The target is a zinc finger CHC2-type domain-containing protein from Eubacteriales: MEQLVMEAMLSMHSIARSHDVFQLTREIPLTDVARRYGLELRRAGSRWLTRCPFHQDNNPSLVLFPDGRWRCFGCQAHGDATDLVSRLFNLRPIEAARQICRDFGLPVNNRPLSSETRRKTEEAARQREIEQAFKADLERIRQRLAMLHRCIFRSLRTPEDYKRLSRLVHAQPLLEYVLDELTSRDPARQVEAWRYARRWFPWVV

The starting binder is a 113-residue nanobody: QVQLQESGGGLVQPGGSLRLSCAASGTPYLSPHMGWYRQAPGKERELVASILGRYNIKYAESVEGRFTISRDNVKNTLYLQMNSLKPEDTAMYYCRDNVNDSWGQGTQVTVSS

Predicted starting complex, target first:
């Protein structure tokens, strides 16, 4: 698990792109792309609304603008048609652009993927899914440890509380360190914090 | 070609539970827009639940609160957890890839006392 998580986080540094298919995708209206992939659009003036597929959403929070861009005001995800499909299919941008072109019948290199290319694409998709699962687990652990931190702070009201709960009092600096590291933008620090959380607070996480 | 293979159907008593699975093959990715449909004897096929991405989920009113659709993109598998089953849920249940318009063969769910 930890090795796979670390490998997934390191792979986030690698990006490849091609701009020819991206130009072709710009010719397709964003609303047509969104509908093709199942978004139910409701018109609101010059804009379109739908429920966001990328976060828990009881109300339409994803807006499609006339300029071919979209934004979710619930989770702040945004982009163009290629970005929409990239997120929906968990694909690199070039793969998403190729998917749009195939599904709309635009001229693109339609040669079947080699078995090697297909295998690499499948591995990349699984790796991205593992990364998303890891980020969800980080947030879950952060919320539980933050609750523990608040509970410790509220429980220490008298000198007898400090004596009775001395193990938790002495754990506060470690807990604060782990909480800070879980919010780091450095993937390596996040993985280390995740490991520390599971090692030092297994009864919480 | 995308190929869909359902499993998990069977005979169950009212109030029981079943979990349907739909394994996708012939594609590197489970489609972002998947659904479960059902057809009872003498009735038209109807939507039971659909999922777009991980979080945009729609349920038929008759199953909301009792059924849960979910996906596992690592295993390329769609699930339908069916709780508090009623005789009215008796039907052939079909998995559909709504992007590629592909259907599974169906799995029978029978709820009877």
């Amino acid at each position: 698990m930890e090795q796979l998580v670390m490998e997934a986080m390191l792979s986030m540094h690698s990006i490849a792109r091609s701009h020819d298919v991206f130009q072709l995708t710009r010719e397709i209206p964003l609303t047509d792309v969104a509908r093709r992939y199942g978004l139910e659009l409701r018109r609101a003036g010059s804009r379109w609304l739908t429920r966001c597929p990328f976060h828990q959403d009881n109300n339409p929070s994803l807006v499609l603008f006339p300029d071919g861009r979209w934004r979710c005001f619930g989770c702040q995800a945004h982009g163009d048609a290629t970005d929409l499909v990239s997120r929906l299919f968990n694909l690199r941008p070039i793969e998403a652009a190729r998917q749009i072109c195939r599904d709309f019948g635009l001229p693109v290199n339609n040669r079947p993927l080699s078995s090697e290319t297909r295998r690499k694409t499948e591995e990349a998709a699984r790796q991205r899914e593992i990364e998303q699962a890891f980020k969800a687990d980080l947030e879950r652990i952060r919320q539980r440890l933050a609750m523990l931190h608040r509970c410790i702070f509220r429980s220490l009201r008298t000198p007898e509380d400090y004596k009775r709960l001395s193990r938790l009092v002495h754990a506060q600096p470690l807990l604060e360190y782990v909480l800070d590291e879980l919010t780091s933008r450095d993937p390596a620090r996040q993985v280390e914090a995740w490991r520390y959380a599971r090692r030092w607070f297994p009864w919480v996480v | 070609q995308v190929q869909l293979q359902e499993s998990g159907g069977g005979l169950v008593q009212p109030g029981g539970s079943l979990r349907l699975s739909c394994a996708a093959s012939g594609t590197p990715y489970l489609s972002p827009h998947m659904g479960w449909y059902r057809q009872a004897p003498g009735k038209e096929r109807e939507l039971v639940a659909s999922i777009l991405g991980r979080y945009n989920i729609k349920y038929a009113e008759s199953v909301e609160g009792r059924f849960t659709i979910s996906r596992d993109n690592v295993k390329n598998t769609l699930y339908l957890q069916m709780n508090s089953l009623k005789p009215e849920d008796t039907a052939m249940y079909y998995c559909r890839d709504n992007v590629n318009d592909s259907w599974g063969q169906g799995t029978q769910v029978t709820v009877s006392s």

All structures and binding outcomes here are model predictions rather than measurements. Numbering is sequential along each chain and follows no antibody scheme. The site includes target loop residues G38 to E40 and R51 to D57, flanked by helical surfaces around Y37, L88 and F89, and E122 to A133. The binder's CDR2 lies against the loops, CDR1 reaches L88, F89 and E122, and CDR3 meets Y37. Each design is made from, and compared with, the best so far, called the baseline.

The first replacement is P32M, at a CDR1 proline that rests against target L88 and F89. The predicted outcome for binding is a decline. The model cannot place this design reliably, so its contacts are unknown, but a flexible methionine may lose both the compact fit and the backbone restraint of proline.

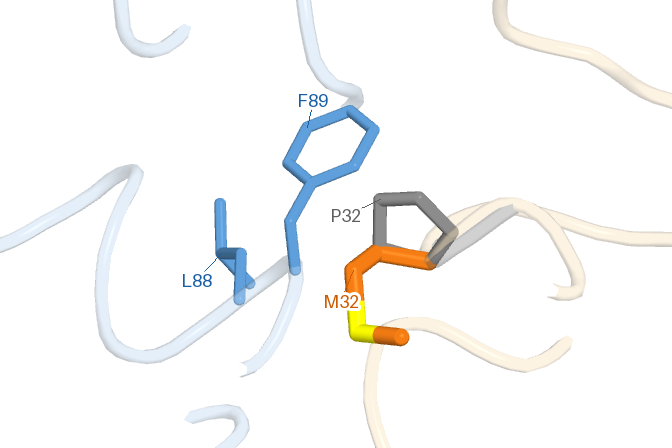
P32M laid onto the baseline pose, with the old side chain gray, the new one orange, and target L88 and F89 blue. The close-ups each come from a single predicted structure, whose polar contacts are dashed; the description keeps to bonds found in a majority of the models.

P28V replaces another CDR1 proline, which touches target E122. In this design, predicted recognition of the target is poorer than in the baseline. No dependable pose emerges, and the contacts offer no explanation.

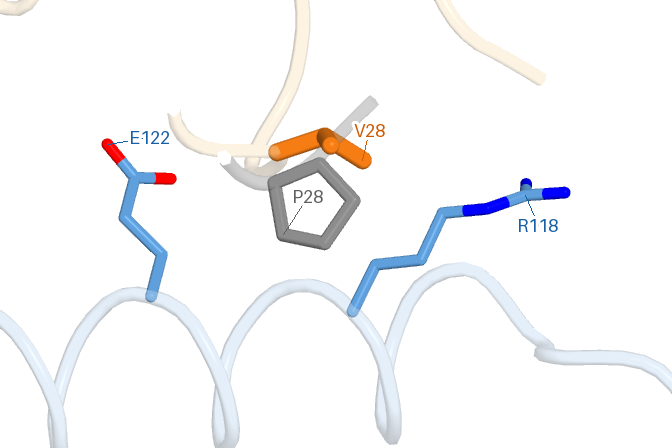
P28V with target R118 and E122.

R54N/N56Y alters CDR2, where R54 forms a salt bridge with target E129, and N56 lies against target R51 and P53 while hydrogen bonding to the R51 backbone. This design is expected to bind more loosely. Its placement is uncertain. Tyrosine may be too bulky for the asparagine's niche, although the effects of the replacements cannot be separated.

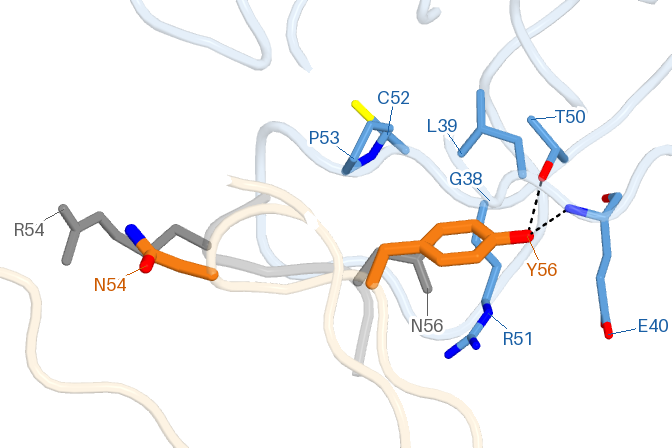
R54N/N56Y with target G38 to E40 and T50 to P53.

L52F changes a CDR2 leucine nestled among target G38, L39, P53 and L88. As a variant of the baseline, it is predicted to be a weaker binder. The model settles on no clear pose. Both side chains are hydrophobic, so the size and rigidity of the ring are the likelier difficulty.

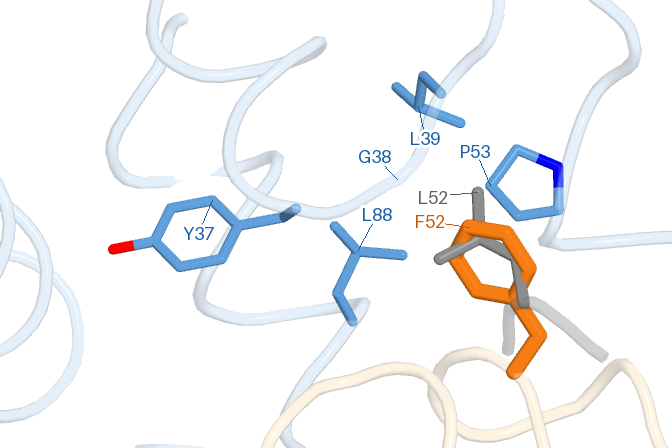
L52F with target Y37, G38, L39, P53 and L88.

Y55K/N56S replaces the CDR2 tyrosine lying along target F54, H55 and Q56, together with the asparagine bonded to the target R51 backbone. The model expects binding to fall. New contacts cannot be assigned. Serine may be too short to reproduce the asparagine's bond, but the lysine could also contribute.

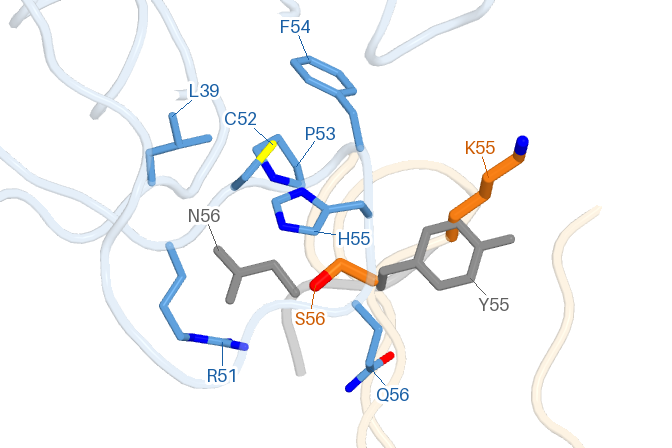
Y55K/N56S with target L39 and R51 to Q56.

Y55S changes only the tyrosine, removing its ring from target F54, H55 and Q56. The predicted outcome is essentially no change, and the baseline is retained. Serine still touches F54 and H55. The pose shifts: binder H33 gains a hydrogen bond to the target G38 backbone, while the bonds from binder N56 and I57 move from target R51 to C52 and Q56, respectively. This rearrangement may compensate for the missing ring.

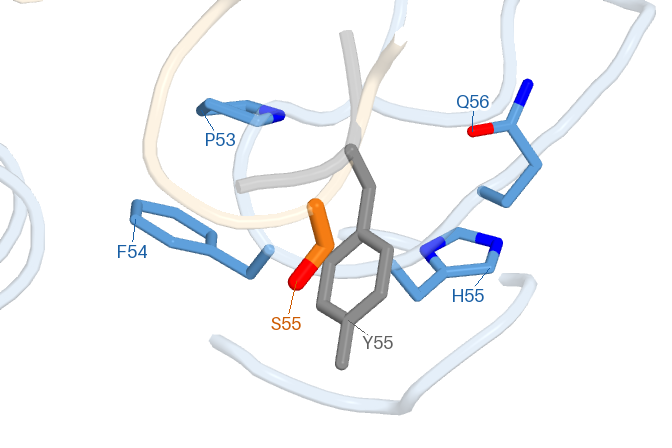
Y55S with target P53, F54, H55 and Q56.

Y55E/V99I changes the same tyrosine and a CDR3 valine, which leans on target Y37 and hydrogen bonds through its backbone to target R36. Modelled recognition is poorer than in the baseline. There is no reliable structure to interpret. Since serine is tolerated at position 55, the added charge or the larger residue at 99 is a likelier cause than loss of the ring.

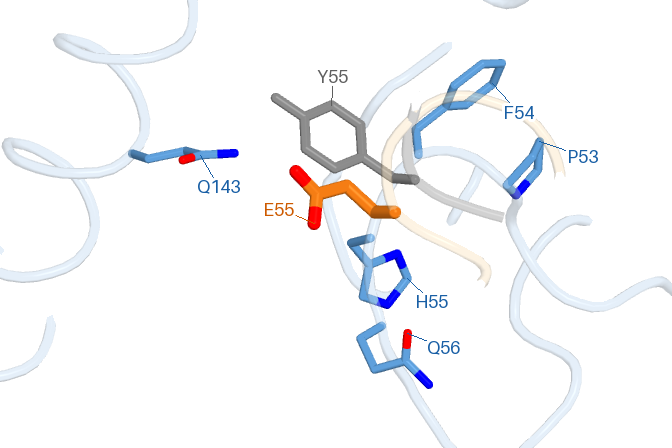
Y55E with target P53 to Q56 and Q143.

R54V/K58D replaces the CDR2 residues that form salt bridges with target E129 and E40, respectively. The design is predicted to bind much like the baseline and is not carried forward. In a shifted pose, V54 only grazes target P53, binder L52 leaves target G38, and D58 forms a salt bridge with target R51. The new pairing may offset those lost, or the original bridges may contribute little.

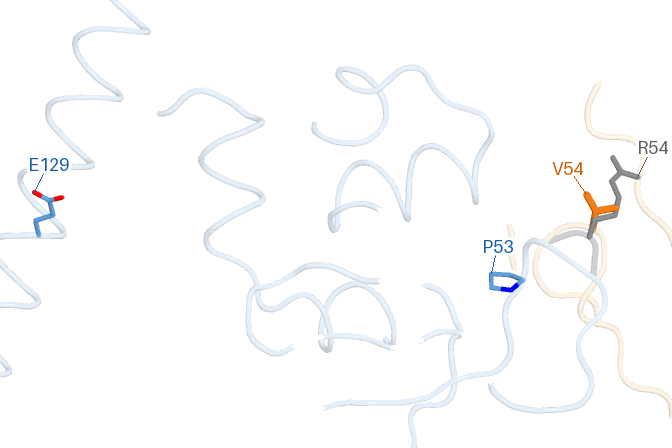
R54V with target P53 and E129.

P32E substitutes an acid for the proline against target L88 and F89. The result is a weaker predicted binder than the baseline. The pose is unresolved. A charge should suit this nonpolar patch poorly, but the decline with methionine as well suggests that proline's shape or rigidity matters.

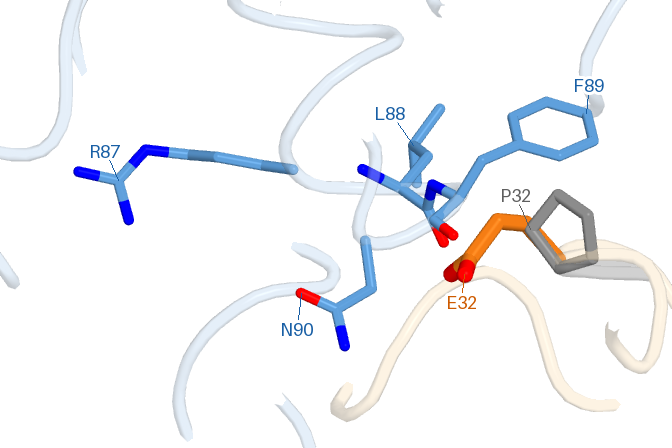
P32E laid onto the baseline pose, with target R87 to N90.

Y55I/N56R again changes the CDR2 pair that contacts the target loop between R51 and Q56. Binding is expected to fall. No trustworthy pose is obtained. Tyrosine, serine and arginine at position 56 all accompany declines, which points to a specific fit for asparagine, although none is tested alone.

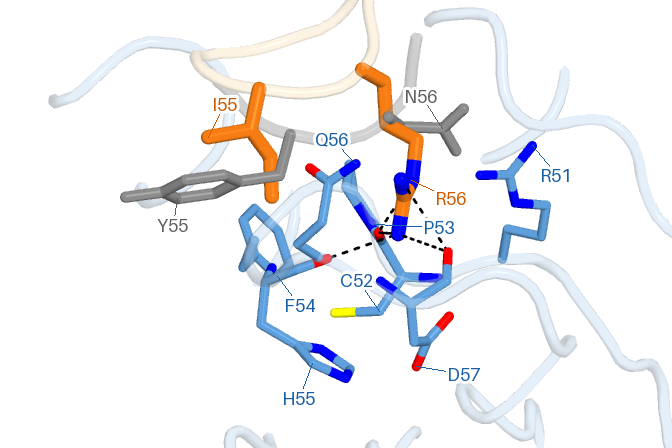
Y55I/N56R with target R51 to D57.

P28I/Y29Q replaces the CDR1 residues touching target E122 and L91, respectively. The predicted outcome is an improvement, and this design becomes the baseline. Neither new residue holds a steady contact with the target, so contacts do not explain the gain. An altered loop conformation is possible, but neither replacement can be credited individually.

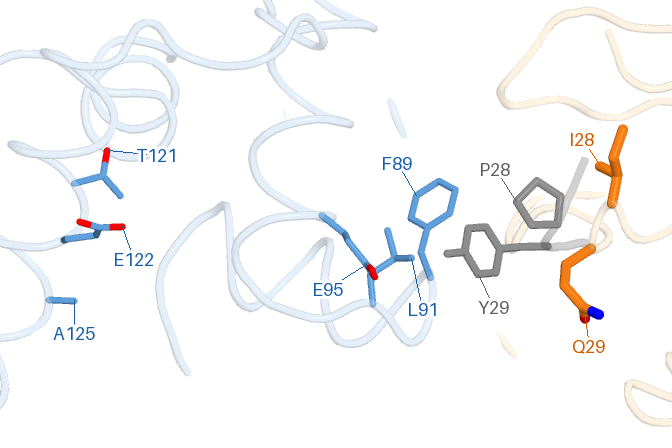
P28I/Y29Q with target F89, L91, E95, T121, E122 and A125.

I28D replaces the newly introduced isoleucine, which has no persistent target contact. Predicted recognition is far poorer than in the baseline. The binder can no longer be placed with confidence. Aspartate might be repelled by target E122, which the original proline touches, or might disturb the shape of CDR1.

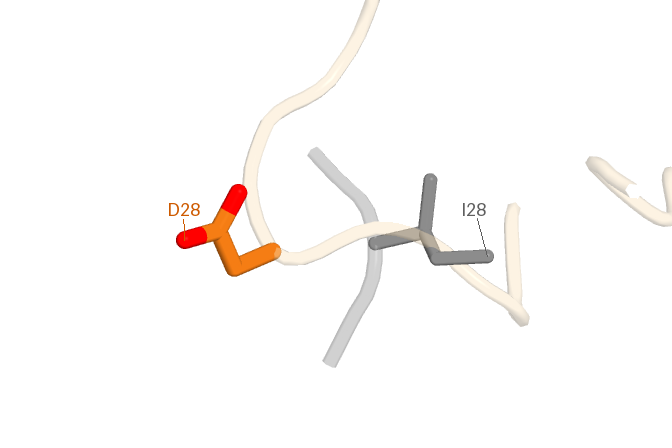
I28D laid onto the baseline pose, with no target residue near enough to be drawn.

H33R/R54Q changes a CDR1 histidine that sits against target G38 and the CDR2 arginine, which in this baseline only brushes target P53. The design is modelled as binding more loosely. Its contacts are undetermined. Arginine may fit poorly in the close approach to G38, though a contribution from R54Q cannot be excluded.

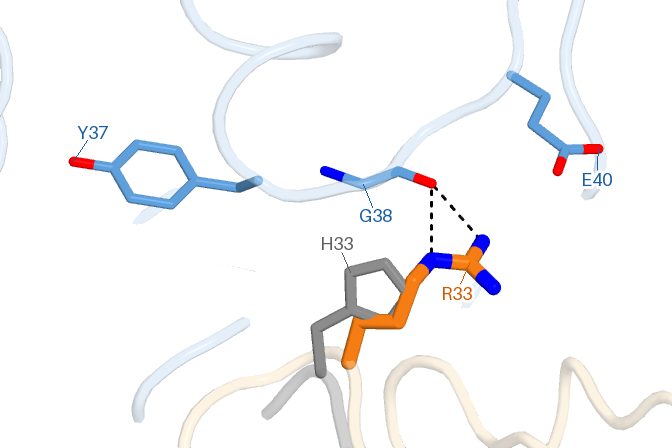
H33R with target Y37, G38 and E40.

S50D replaces a CDR2 serine that makes no consistent contact with the target. It is predicted to be a stronger binder and becomes the baseline. D50 forms a salt bridge with target R51, and the pose shifts so that binder L52 also meets R51. Binder N56 now bonds to R51 through its own backbone, giving up its bond to the arginine's backbone, and binder H33 hydrogen bonds to the target G38 backbone. Binder L52 and Y55 lose contact with target G38 and Q56, respectively. The new charge pair and the closer fit around R51 probably outweigh these losses.

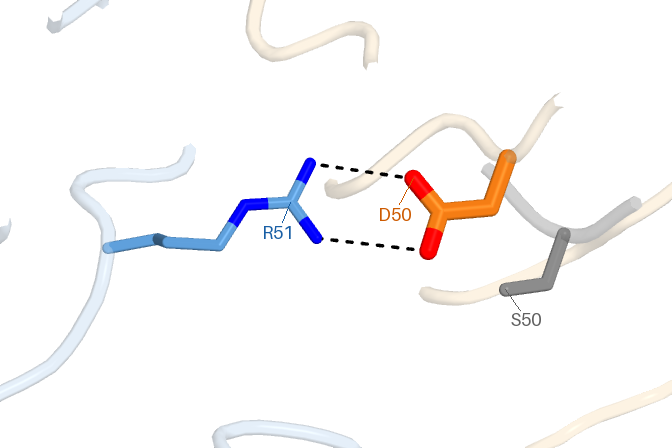
S50D with target R51.

I57R changes a CDR2 isoleucine whose backbone now hydrogen bonds to target Q56. The model expects binding to rise sharply, and the replacement is kept. Arginine retains the same backbone bond, and the gains appear elsewhere: binder I28 meets target E122, framework N73 rests on target E129, and the backbone of framework V74 bonds to target R126. Better seating against this helix may underlie the improvement, but the local contacts do not show how arginine would bring it about.

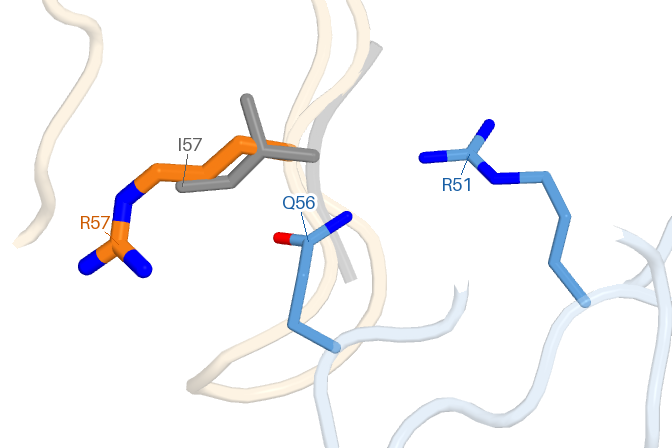
I57R with target R51 and Q56, the previous binder laid onto the new pose.

The best design overall carries P28I/Y29Q/S50D/I57R and is predicted, with a confidently modelled interface, to bind far better than the starting nanobody: QVQLQESGGGLVQPGGSLRLSCAASGTIQLSPHMGWYRQAPGKERELVADILGRYNRKYAESVEGRFTISRDNVKNTLYLQMNSLKPEDTAMYYCRDNVNDSWGQGTQVTVSS

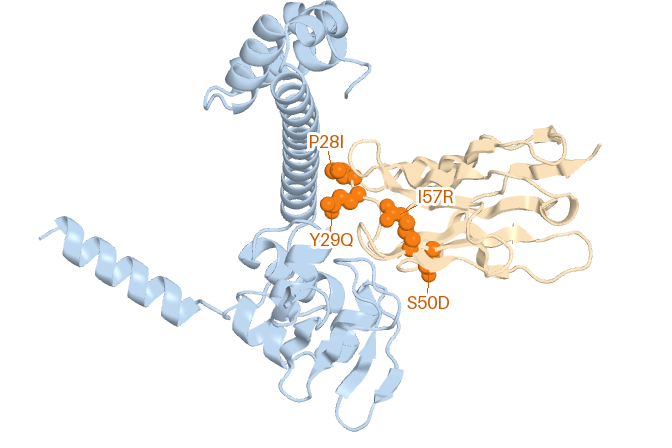
The final complex, with the target pale blue, the binder pale orange, and the side chains that differ from the start as orange spheres.

The predictions favor a binder whose CDR2 gathers around target R51 and its loop. An aspartate at position 50 pairs with that arginine, and a leucine at 52 fits against target L39, R51 and P53. An asparagine at 56 hydrogen bonds to target R51, D57 and the C52 backbone. Arginine is strongly preferred to isoleucine at 57, although its contact is through the backbone. Other CDR2 positions appear more permissive: 55 accepts serine, and 54 and 58 accept valine and aspartate together, at least in the starting binder.

In CDR1, the predictions favor proline at 32 against target L88 and F89 and, less certainly, histidine at 33 beside target G38. Isoleucine at 28 and glutamine at 29 are favored as a pair; in the final complex the former lies on target E122 and R126, and the latter bonds to the F89 backbone. Binder N73 and V74 extend the interface along the target helix from R126 to I130, and binder V99 covers target Y37. The changes to avoid are aspartate at 28 above all, valine there on its own, methionine or glutamate at 32, phenylalanine at 52 and, on the evidence of paired replacements only, loss of the asparagine at 56.